# Edits to a nanobody facing a DUF4426 domain-containing protein

Target, a DUF4426 domain-containing protein from Zooshikella (possibly one domain of it): MFKHPNLLKTHITSQEYSVSSKFLQVFTITTLMLFGSLNTYAEENNSKTQGDYTVHYSAFPSTFLKPEIAKRYSIPRSGTTGVINISVQQKQSTGSQAVSAKVSGSAVNLLQQKNSLAFSEVKEQNAIYYLATFPYSNEEILHFNISVTTNDSTSPISVKFTKKFYKD

Starting nanobody, the first parent sequence, numbered straight along the chain: QVKLEESGGGLVQAGGSLRLSCAASGRISDIVFNGWFRQTPGKERELVAAIVNEKGFTHYADSVKGRFTISRDNAKSTVYLQMNSLKPEDTAVYYCAALTDEPYEYYWGPGTQVTVSS

The predicted pose of the binder on its target:
């Protein structure tokens, strides 16, 4: 009885899997160009590599955290509190490894009001994060200056970026 | 060090326009924000407009939104403030400002007077 389903199988296989090699080539090329371009922007905004180390950084409103996560890390969720997350990866022969670091930094606004960032280390199974909070007002522009020093190097990695924040 | 020089101030009737210019020289690669502040006698300087060098983000005081436009010419190291629909309340000394990175330090021009008559 179900041996007749070969018609469905042939239909589905022929139409869905016949995304031709030309279709795949077009999708691959287009995706690679967009991905390469977007990755270039993301690299400028989200990571910095120096030697064998890559520093990943992200700054975002505290309201992007789920309440459970914010509570776990003692982060107040508010429309005027931001979070900066720093992680450091060291290149290995295969892949990369999260490493501990000394992380310090500041945020400055247009009025030269400086906030020194107090980072706390958070270790998860195979990840190490450095979290700090900072206040912001609606439409505030903040310039971040972050220094990362790994245990194996005395040469700090300097991460600088600017972001605009909105009150939720 | 960063050196700033304003120009384009003067006397204008209400409803008129002026364009301020600010030429920057010295260690200009360290500038993260360019801005315009203004000050009336007996009051503190207030931020009027700012532009971020990295991404071109802009900020305006509420009192000037829709009337003033800040812009930057990177080739000339010059920042502009186009001031349209001027009001007597806009009368002030206007200061060009630049905030540097490492250290975080504002540099100021000598100021240019803008006077808006009724």
């Amino acid at each position: 009885m179900f041996k007749h389903p070969n018609l469905l199988k042939t239909h589905i296989t022929s139409q869905e899997y016949s995304v031709s090699s030309k279709f795949l080539q077009v999708f691959t090329i287009t995706t690679l160009m967009l991905f390469g371009s977007l990755n270039t922007y993301a690299e400028e905004n989200n990571s910095k590599t120096q030697g064998d180390y890559t520093v990943h950084y992200s700054a975002f409103p505290s309201t992007f955290l789920k309440p459970e996560i914010a509570k776990r890390y003692s982060i107040p969720r508010s429309g005027t509190t931001g979070v900066i997350n720093i992680s450091v990866q060291q290149k290995q022969s295969t892949g990369s490894q999260a490493v501990s670091a000394k992380v310090s930094g500041s945020a400055v606004n247009l009025l030269q009001q400086k906030n020194s960032l107090a980072f706390s280390e958070v270790k998860e199974q195979n990840a190490i994060y450095y979290l700090a909070t900072f206040p912001y007002s609606n439409e505030e522009i903040l310039h971040f200056n972050i220094s990362v020093t790994t245990n194996d190097s005395t040469s700090p990695i300097s991460v600088k970026f600017t972001k605009k924040f909105y009150k939720d | 060090q960063v050196k700033l020089e304003e120009s384009g101030g003067g006397l204008v009737q209400a409803g008129g326009s002026l364009r301020l210019s600010c030429a920057a020289s010295g260690r200009i690669s360290d500038i993260v924000f360019n801005g315009w502040f203004r000050q009336t006698p007996g009051k503190e300087r207030e931020l009027v407009a700012a532009i971020v060098n990295e991404k071109g983000f802009t900020h305006y005081a509420d009192s000037v939104k829709g009337r003033f436009t800040i812009s930057r010419d990177n080739a000339k190291s010059t920042v502009y403030l186009q001031m349209n629909s001027l009001k007597p309340e806009d009368t002030a000394v206007y200061y060009c400002a630049a905030l540097t990175d490492e250290p975080y330090e504002y540099y100021w021009g000598p100021g240019t007077q803008v006077t808006v008559s009724s």

Every structure and outcome here is computed, not measured: the effects are read from predicted complexes, judged where the two proteins meet.

## E54D and L99E

In the parent sequence, the binder's Glu54 (CDR2) only grazes target Phe161 and Thr162, while Leu99 (CDR3) rests against target Val108 and Gln112. What happens if Glu54 becomes Asp and Leu99 becomes Glu?

The variant is predicted to diminish binding sharply, and the parent sequence stays. Neither new residue has a dependable placement to read contacts from. A likely reason is that L99E puts a charge where a nonpolar side chain had met Val108, though the two edits aren't separated.

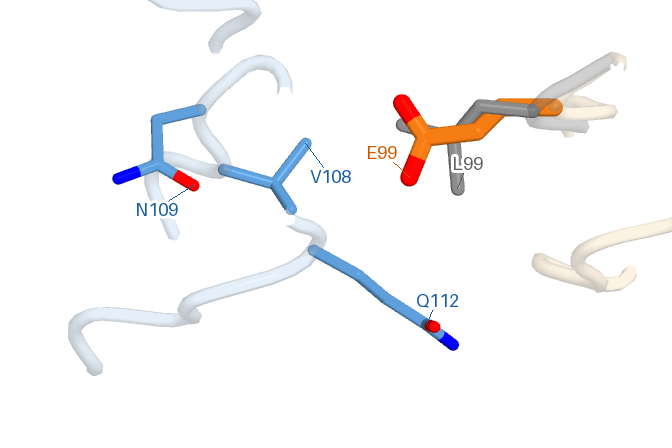
L99E laid onto the parent's pose, with target Val108, Asn109 and Gln112; the old side chain is gray, the new one orange and the target's residues blue. The close-ups each come from a single predicted structure, whose polar contacts are dashed; the text follows the consensus of the predictions, so the two can differ.

## E54T, Y104T and E105Q

Tyr104 (CDR3) lies against target Val108, Lys114 and His143, and its backbone hydrogen-bonds to Gln112. Glu54 and Glu105 make only slight contact, the latter with Gln112. What if Thr replaces both Glu54 and Tyr104, and Gln replaces Glu105?

Predicted binding diminishes sharply again, so none of the three is kept. The model can't place the variant reliably. Thr is much smaller than Tyr and has no aromatic ring, so Y104T probably gives up contact area, but the trio can't be untangled.

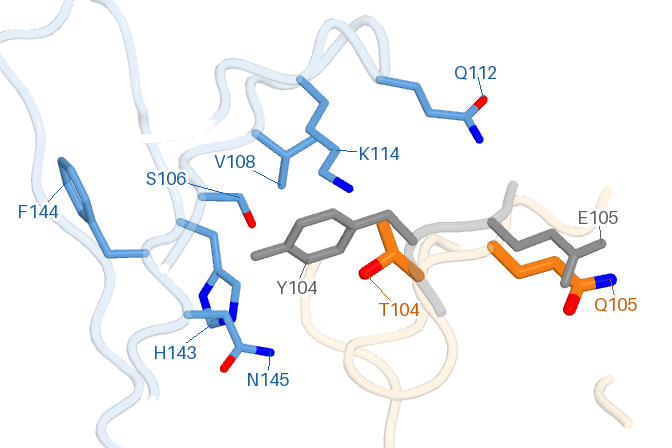
Y104T and E105Q laid onto the parent's pose, with target Ser106, Val108, Gln112, Lys114, His143, Phe144 and Asn145.

## F33T and F57Y

Phe33 (CDR1) packs on target Leu110, Ile141 and His143. Phe57 (CDR2) lightly touches Ile141, Thr162, Lys163 and Lys164. What follows from making residue 33 Thr and residue 57 Tyr?

This variant is predicted to boost binding, and both edits join the parent sequence. Thr33 now just brushes Leu110, and two other contacts go: Val32 with His143 and Ala50 with Leu110. Tyr57, however, packs firmly on all four of its target neighbors. Tyr keeps the aromatic ring and adds a polar hydroxyl, which may suit a patch with Thr and Lys in it.

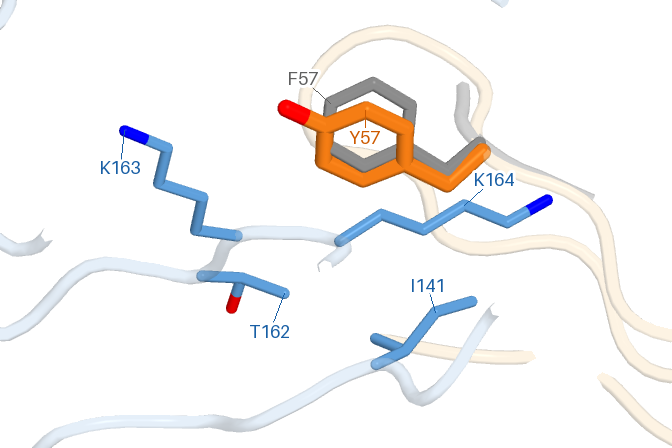
F57Y, with target Ile141, Thr162, Lys163 and Lys164.

## E102D and Y106G

Glu102 (CDR3) forms a salt bridge with target Lys160. The side chain of Tyr106 (CDR3) hydrogen-bonds to the backbone of Leu110, and it also packs on Gln112. Can the interface do with Asp at 102 and Gly at 106?

Binding is predicted to diminish sharply, and the parent sequence is unchanged. No trustworthy arrangement emerges for either residue. Gly has no side chain to replace what Tyr106 offered, a plausible cause, although E102D came along with it.

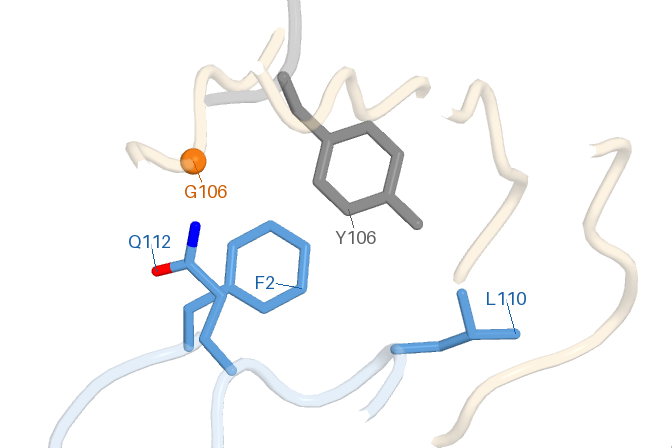
Y106G, with target Phe2, Leu110 and Gln112.

## A50K and Y57F

Ala50 (CDR2) sits lightly by target Leu110, and Tyr57 packs on Ile141, Thr162, Lys163 and Lys164. What do Lys at 50 and Phe at 57 do?

Together they are predicted to diminish binding by a large margin, and neither is carried forward. The predicted complex is too uncertain to show new contacts. Lys is long and charged where a small nonpolar residue faced a Leu, which may be the trouble; the loss of Tyr57's hydroxyl could also contribute.

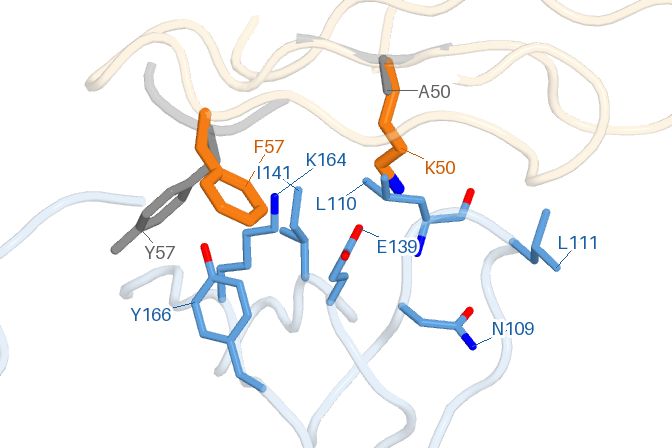
A50K and Y57F laid onto the parent's pose, with target Asn109, Leu110, Leu111, Glu139, Ile141, Lys164 and Tyr166.

## E54Y and Y57I

In the current parent sequence, Glu54 packs on target Thr162 and its side chain hydrogen-bonds to that residue's backbone. Tyr57 keeps its four contacts. Suppose 54 becomes Tyr and 57 becomes Ile: better or worse?

Worse, and by a lot: the variant is predicted to diminish binding, so the parent sequence stands. Tyr54 only skims Thr162, and Ile57 keeps Ile141 and Lys164 but not Thr162 or Lys163. His59 gains a side-chain hydrogen bond to the backbone of Glu139 and Tyr104 one to Asn145, while Asp101 loses its bond to His143. Ile is smaller than Tyr and not aromatic, which probably explains its shorter list of contacts.

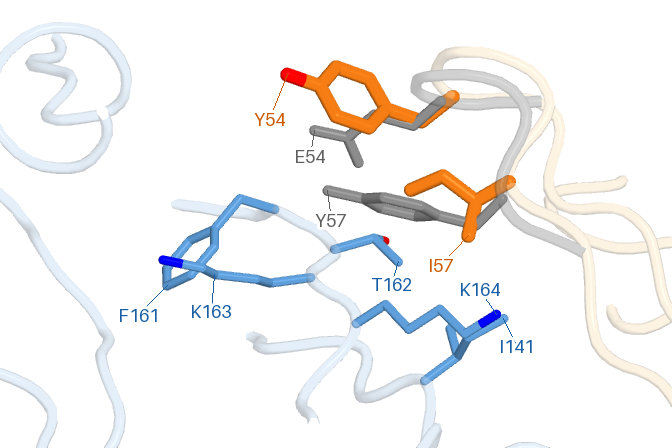
E54Y and Y57I, with target Ile141, Phe161, Thr162, Lys163 and Lys164.

## Y57S, Y104L and Y106N

Three tyrosines change here. Tyr57 covers target Ile141, Thr162, Lys163 and Lys164; Tyr104 packs on Val108 and His143, with a backbone hydrogen bond to Gln112; Tyr106 packs on Gln112 and bonds through its side chain to the backbone of Leu110. How does the design fare with Ser, Leu and Asn in their places?

It is predicted to lose a great deal of binding, and all three tyrosines remain. No reliable pose is found. Removing three aromatic rings at once likely strips away much contact, but this variant can't say which matters most.

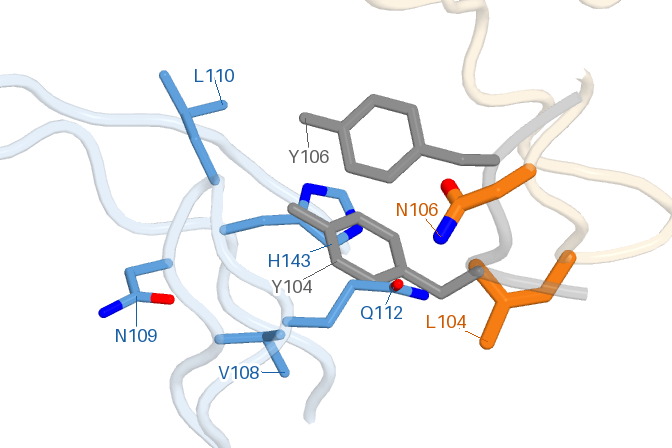
Y104L and Y106N laid onto the parent's pose, with target Val108, Asn109, Leu110, Gln112 and His143.

## K55E and L99M

Lys55 (CDR2) has no lasting contact with the target, and Leu99 touches Leu110 only lightly. What if Lys55 turns into Glu and Leu99 into Met?

The pair is predicted to boost binding, and both edits enter the parent sequence. Glu55 now packs on Thr162 and Met99 on Leu110. Val32 regains His143, and Thr33 hydrogen-bonds to it. In exchange, Glu54 loses its bond to Thr162, and Asp101 its bond to His143 and its packing on Lys160. Exchanging a positive charge for a negative one probably suits this lysine-rich part of the target, while Met stays nonpolar beside Leu110.

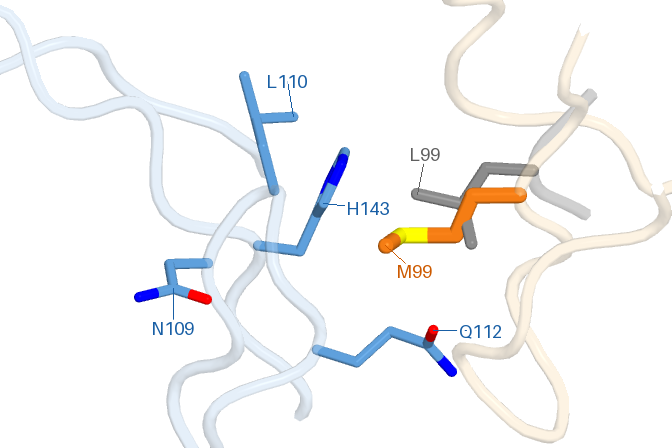
L99M, with target Asn109, Leu110, Gln112 and His143.

## D30I and E102D

Asp30 (CDR1) makes no steady contact, and Glu102 holds its salt bridge with target Lys160. Does it matter if they become Ile and Asp?

Hardly: predicted binding is about level, and the parent sequence keeps Asp30 and Glu102. Ile30 still touches nothing steadily, Asp102 only grazes Lys160, and Thr33 no longer packs on Leu110. Asp has the same charge as Glu but is shorter, which may account for the weaker contact.

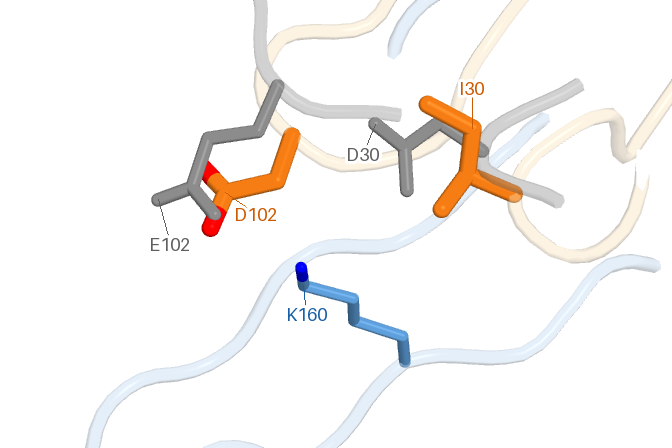
D30I and E102D, with target Lys160.

## A50M and Y106N

Ala50 still meets target Leu110 lightly. Tyr106 packs on Leu110 and Gln112, and its side chain bonds to Leu110's backbone. How about Met at 50 and Asn at 106?

Binding is predicted to diminish sharply, so both edits are dropped. The model gives no firm placement for either. Asn is polar but smaller than Tyr and lacks its ring, so it may not fill the same place; the larger Met50 is a second suspect.

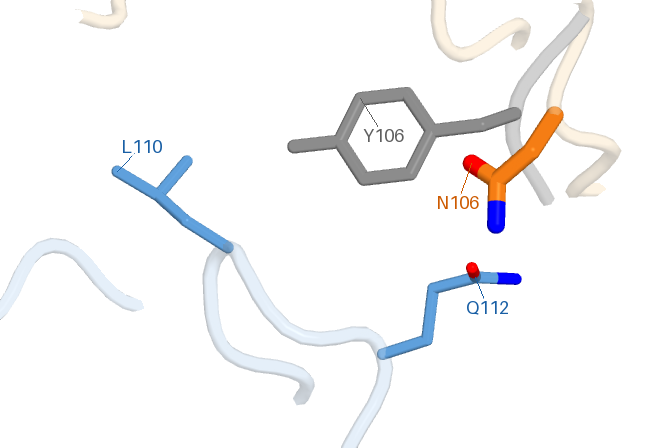
Y106N laid onto the parent's pose, with target Leu110 and Gln112.

## T58A and M99S

Thr58 (CDR2) contributes a backbone hydrogen bond to target Lys164, and Met99 packs on Leu110. What changes with Ala at 58 and Ser at 99?

Predicted binding falls far, and the parent sequence holds. Ala58 keeps the backbone bond, but Ser99 barely reaches Gln112. Ala50 now packs on Leu110, Asp101 on Lys160, and Glu102 bonds to Asn145, while Val32 loses His143 and Thr33 loses Leu110. Small, polar Ser is probably a poor stand-in for Met beside a Leu.

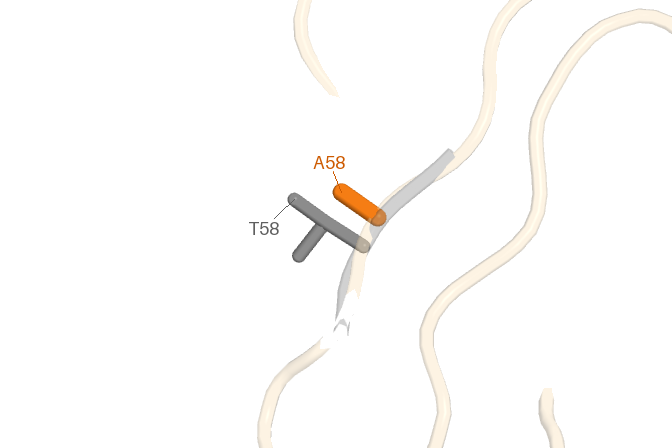
T58A, with no target residue close enough to be drawn.

## V32R and A50I

Val32 (CDR1) packs on target His143, and Ala50 lightly touches Leu110. Would Arg at 32 and Ile at 50 serve better?

The variant is predicted to diminish binding sharply; Val32 and Ala50 stay. Yet Arg32 still packs on His143 and adds a hydrogen bond to Thr162, Ile50 packs on Leu110, Val52 reaches His143 and Tyr104 bonds to Asn145. Against that, Thr33 loses Leu110, and framework Leu47 loses both Leu110 and Leu111. Losing that nonpolar contact may weigh heavily, but the contacts don't fully explain so large a drop.

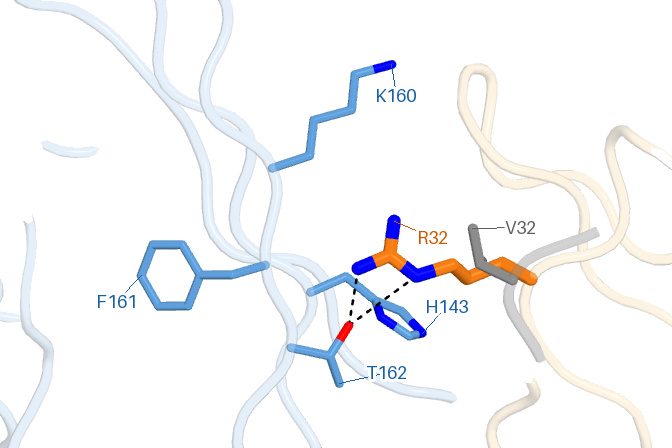
V32R, with target His143, Lys160, Phe161 and Thr162.

## E55P and Y106F

Glu55 packs on target Thr162. Tyr106 packs on Leu110 and Gln112 and bonds to Leu110's backbone. What if 55 becomes Pro and 106 becomes Phe, which keeps the ring but drops the hydroxyl?

Binding is predicted to diminish greatly, and neither edit is adopted. Pro55 scarcely meets Thr162. Phe106 packs on Leu111 and Gln112, without the hydrogen bond. Phe37 gains Leu111, Ala50 gains Leu110 and Val52 gains His143, but Met99 loses Leu110. Phe can't form Tyr's side-chain hydrogen bond, a likely part of the cost.

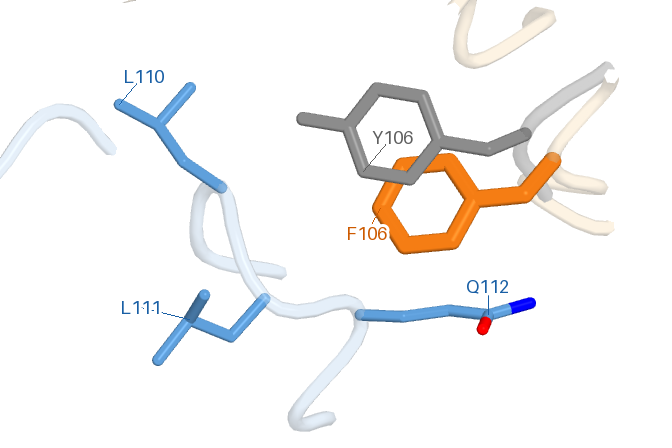
Y106F, with target Leu110, Leu111 and Gln112.

## Y57I and Y104H

Tyr57 packs on target Ile141, Thr162, Lys163 and Lys164. Tyr104 packs on Val108 and His143, with its backbone bonded to Gln112. What do Ile and His do here?

They are predicted to diminish binding, plainly though less drastically than many variants above, and the parent sequence remains. His104 keeps every contact listed for Tyr104. Ile57 retains only Ile141 and Lys164, and Glu55 loses Thr162, while His59 bonds to Glu139's backbone and Asp101 packs on Lys160. The smaller, non-aromatic Ile is the likelier weak point, though this isn't isolated.

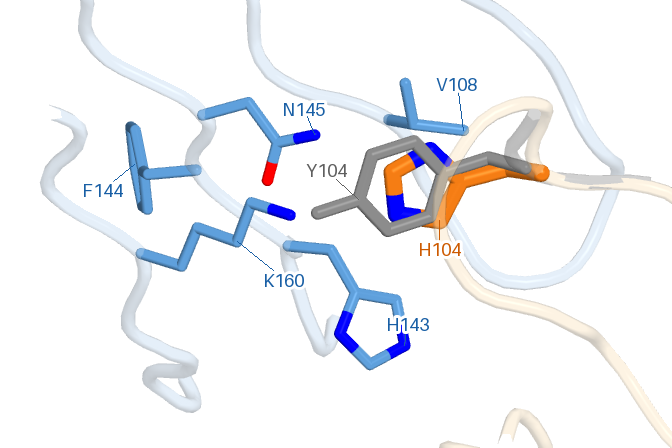
Y104H, with target Val108, His143, Phe144, Asn145 and Lys160.

## E54R, E102D and P103T

Glu54 and Pro103 (CDR3) have no steady target contact at this stage, and Glu102 has its salt bridge with Lys160. What comes of Arg, Asp and Thr at 54, 102 and 103?

The trio is predicted to boost binding, and all three edits pass into the parent sequence. The new residues themselves do little: Arg54 skims Asn45, Asp102 skims Lys160 and Thr103 touches nothing steadily. Elsewhere, Ala50 packs on Leu110, Val52 on His143, and Asp101 adds a backbone hydrogen bond to Lys160. Why these edits would bring that about, the contacts don't show.

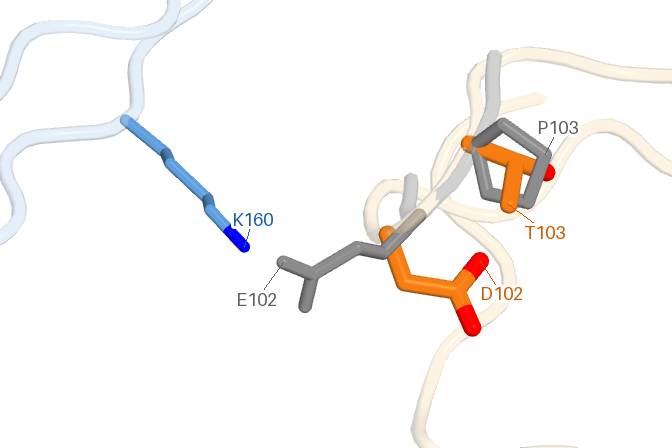
E102D and P103T, with target Lys160.

## V32P and E55L

Val32 packs on target His143. Glu55 packs on Thr162, and its side chain hydrogen-bonds to that residue's backbone. Can Pro and Leu take over?

The prediction is a sharply diminished interface, and the parent sequence is kept. Pro32 has no steady contact, and Leu55 packs on Thr162 without the bond. Met99 reaches His143 and Tyr104 packs on and bonds to Phe144, but Val52 loses His143, Tyr57 loses Thr162 and Asp101 loses its packing on Lys160. Nonpolar Leu can't supply Glu's charge or hydrogen bond, which probably hurts.

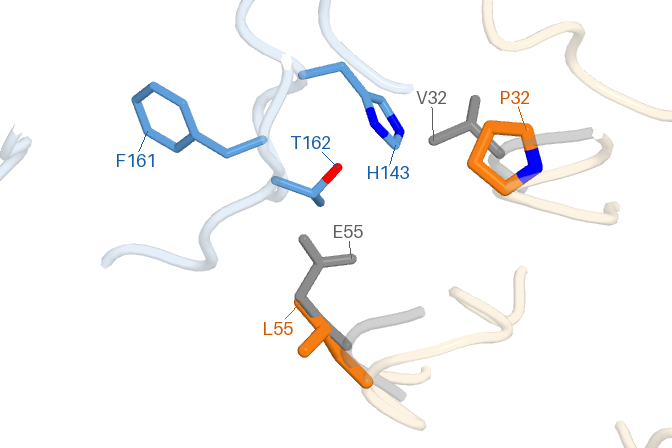
V32P and E55L, with target His143, Phe161 and Thr162.

## T33E, E55T and E105T

Thr33 hydrogen-bonds to target His143, Glu55 holds Thr162 as before, and Glu105 just touches Gln112. What if they become Glu, Thr and Thr?

The variant is predicted to diminish binding sharply, and the parent sequence is retained. No dependable pose is left to inspect. Thr55 is shorter than Glu and uncharged, which may matter, but any of the three could be responsible.

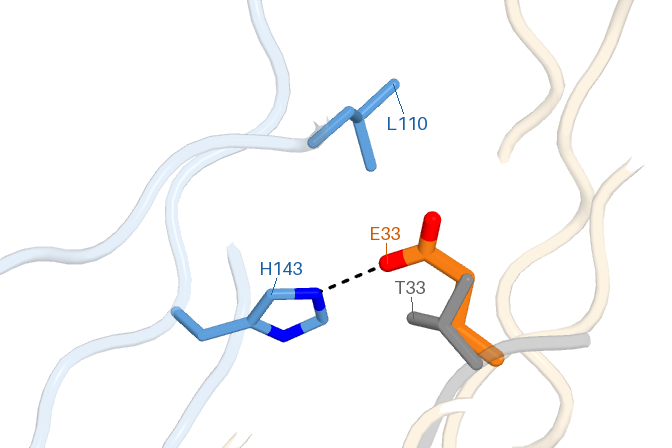
T33E, with target Leu110 and His143.

## What this target wants from a binder

The overall best is the parent sequence reached with E54R, E102D and P103T, which also carries F33T, F57Y, K55E and L99M. It is predicted to bind far better than the starting nanobody.

Final nanobody: QVKLEESGGGLVQAGGSLRLSCAASGRISDIVTNGWFRQTPGKERELVAAIVNREGYTHYADSVKGRFTISRDNAKSTVYLQMNSLKPEDTAVYYCAAMTDDTYEYYWGPGTQVTVSS

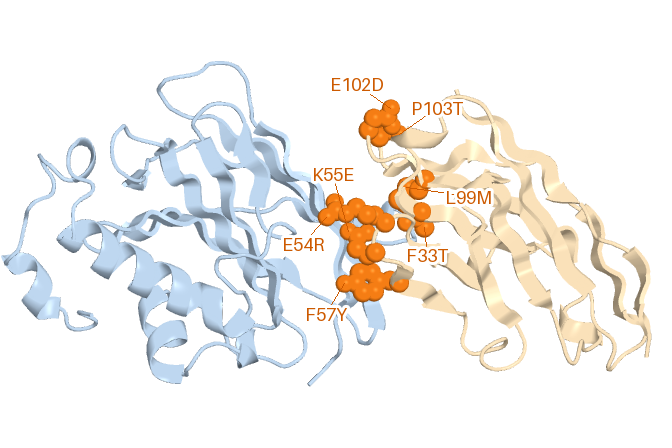
The whole final complex, target pale blue and binder pale orange, with the side chains that differ from the start as orange spheres.

The predictions favor aromatic, hydroxyl-bearing Tyr at 57 and 106. Every replacement tried at either position accompanied a loss, including Phe, though always alongside other edits. Tyr104 also looks worth keeping, with His its mildest replacement so far.

Around target Leu110, they favor a nonpolar side chain at 99, with Met in the best design and Glu and Ser in losing variants, and a small one at 50, where Lys, Met and Ile all came with losses. Val32 suits His143 better than Arg or Pro appears to, and Thr33 can bond to that same His.

Facing the target's lysines and Thr162, the predictions favor Glu at 55; Pro, Leu and Thr there all went with losses. Asp101 meets Lys160, and Asp is tolerated at 102. Arg54 and Thr103 came with a gain, but their own contacts don't say why.

What to avoid, then, is charge beside Leu110, bulk at 50 and the loss of the tyrosines. Since no edit was tried alone, each of these remains a lean, not a proof.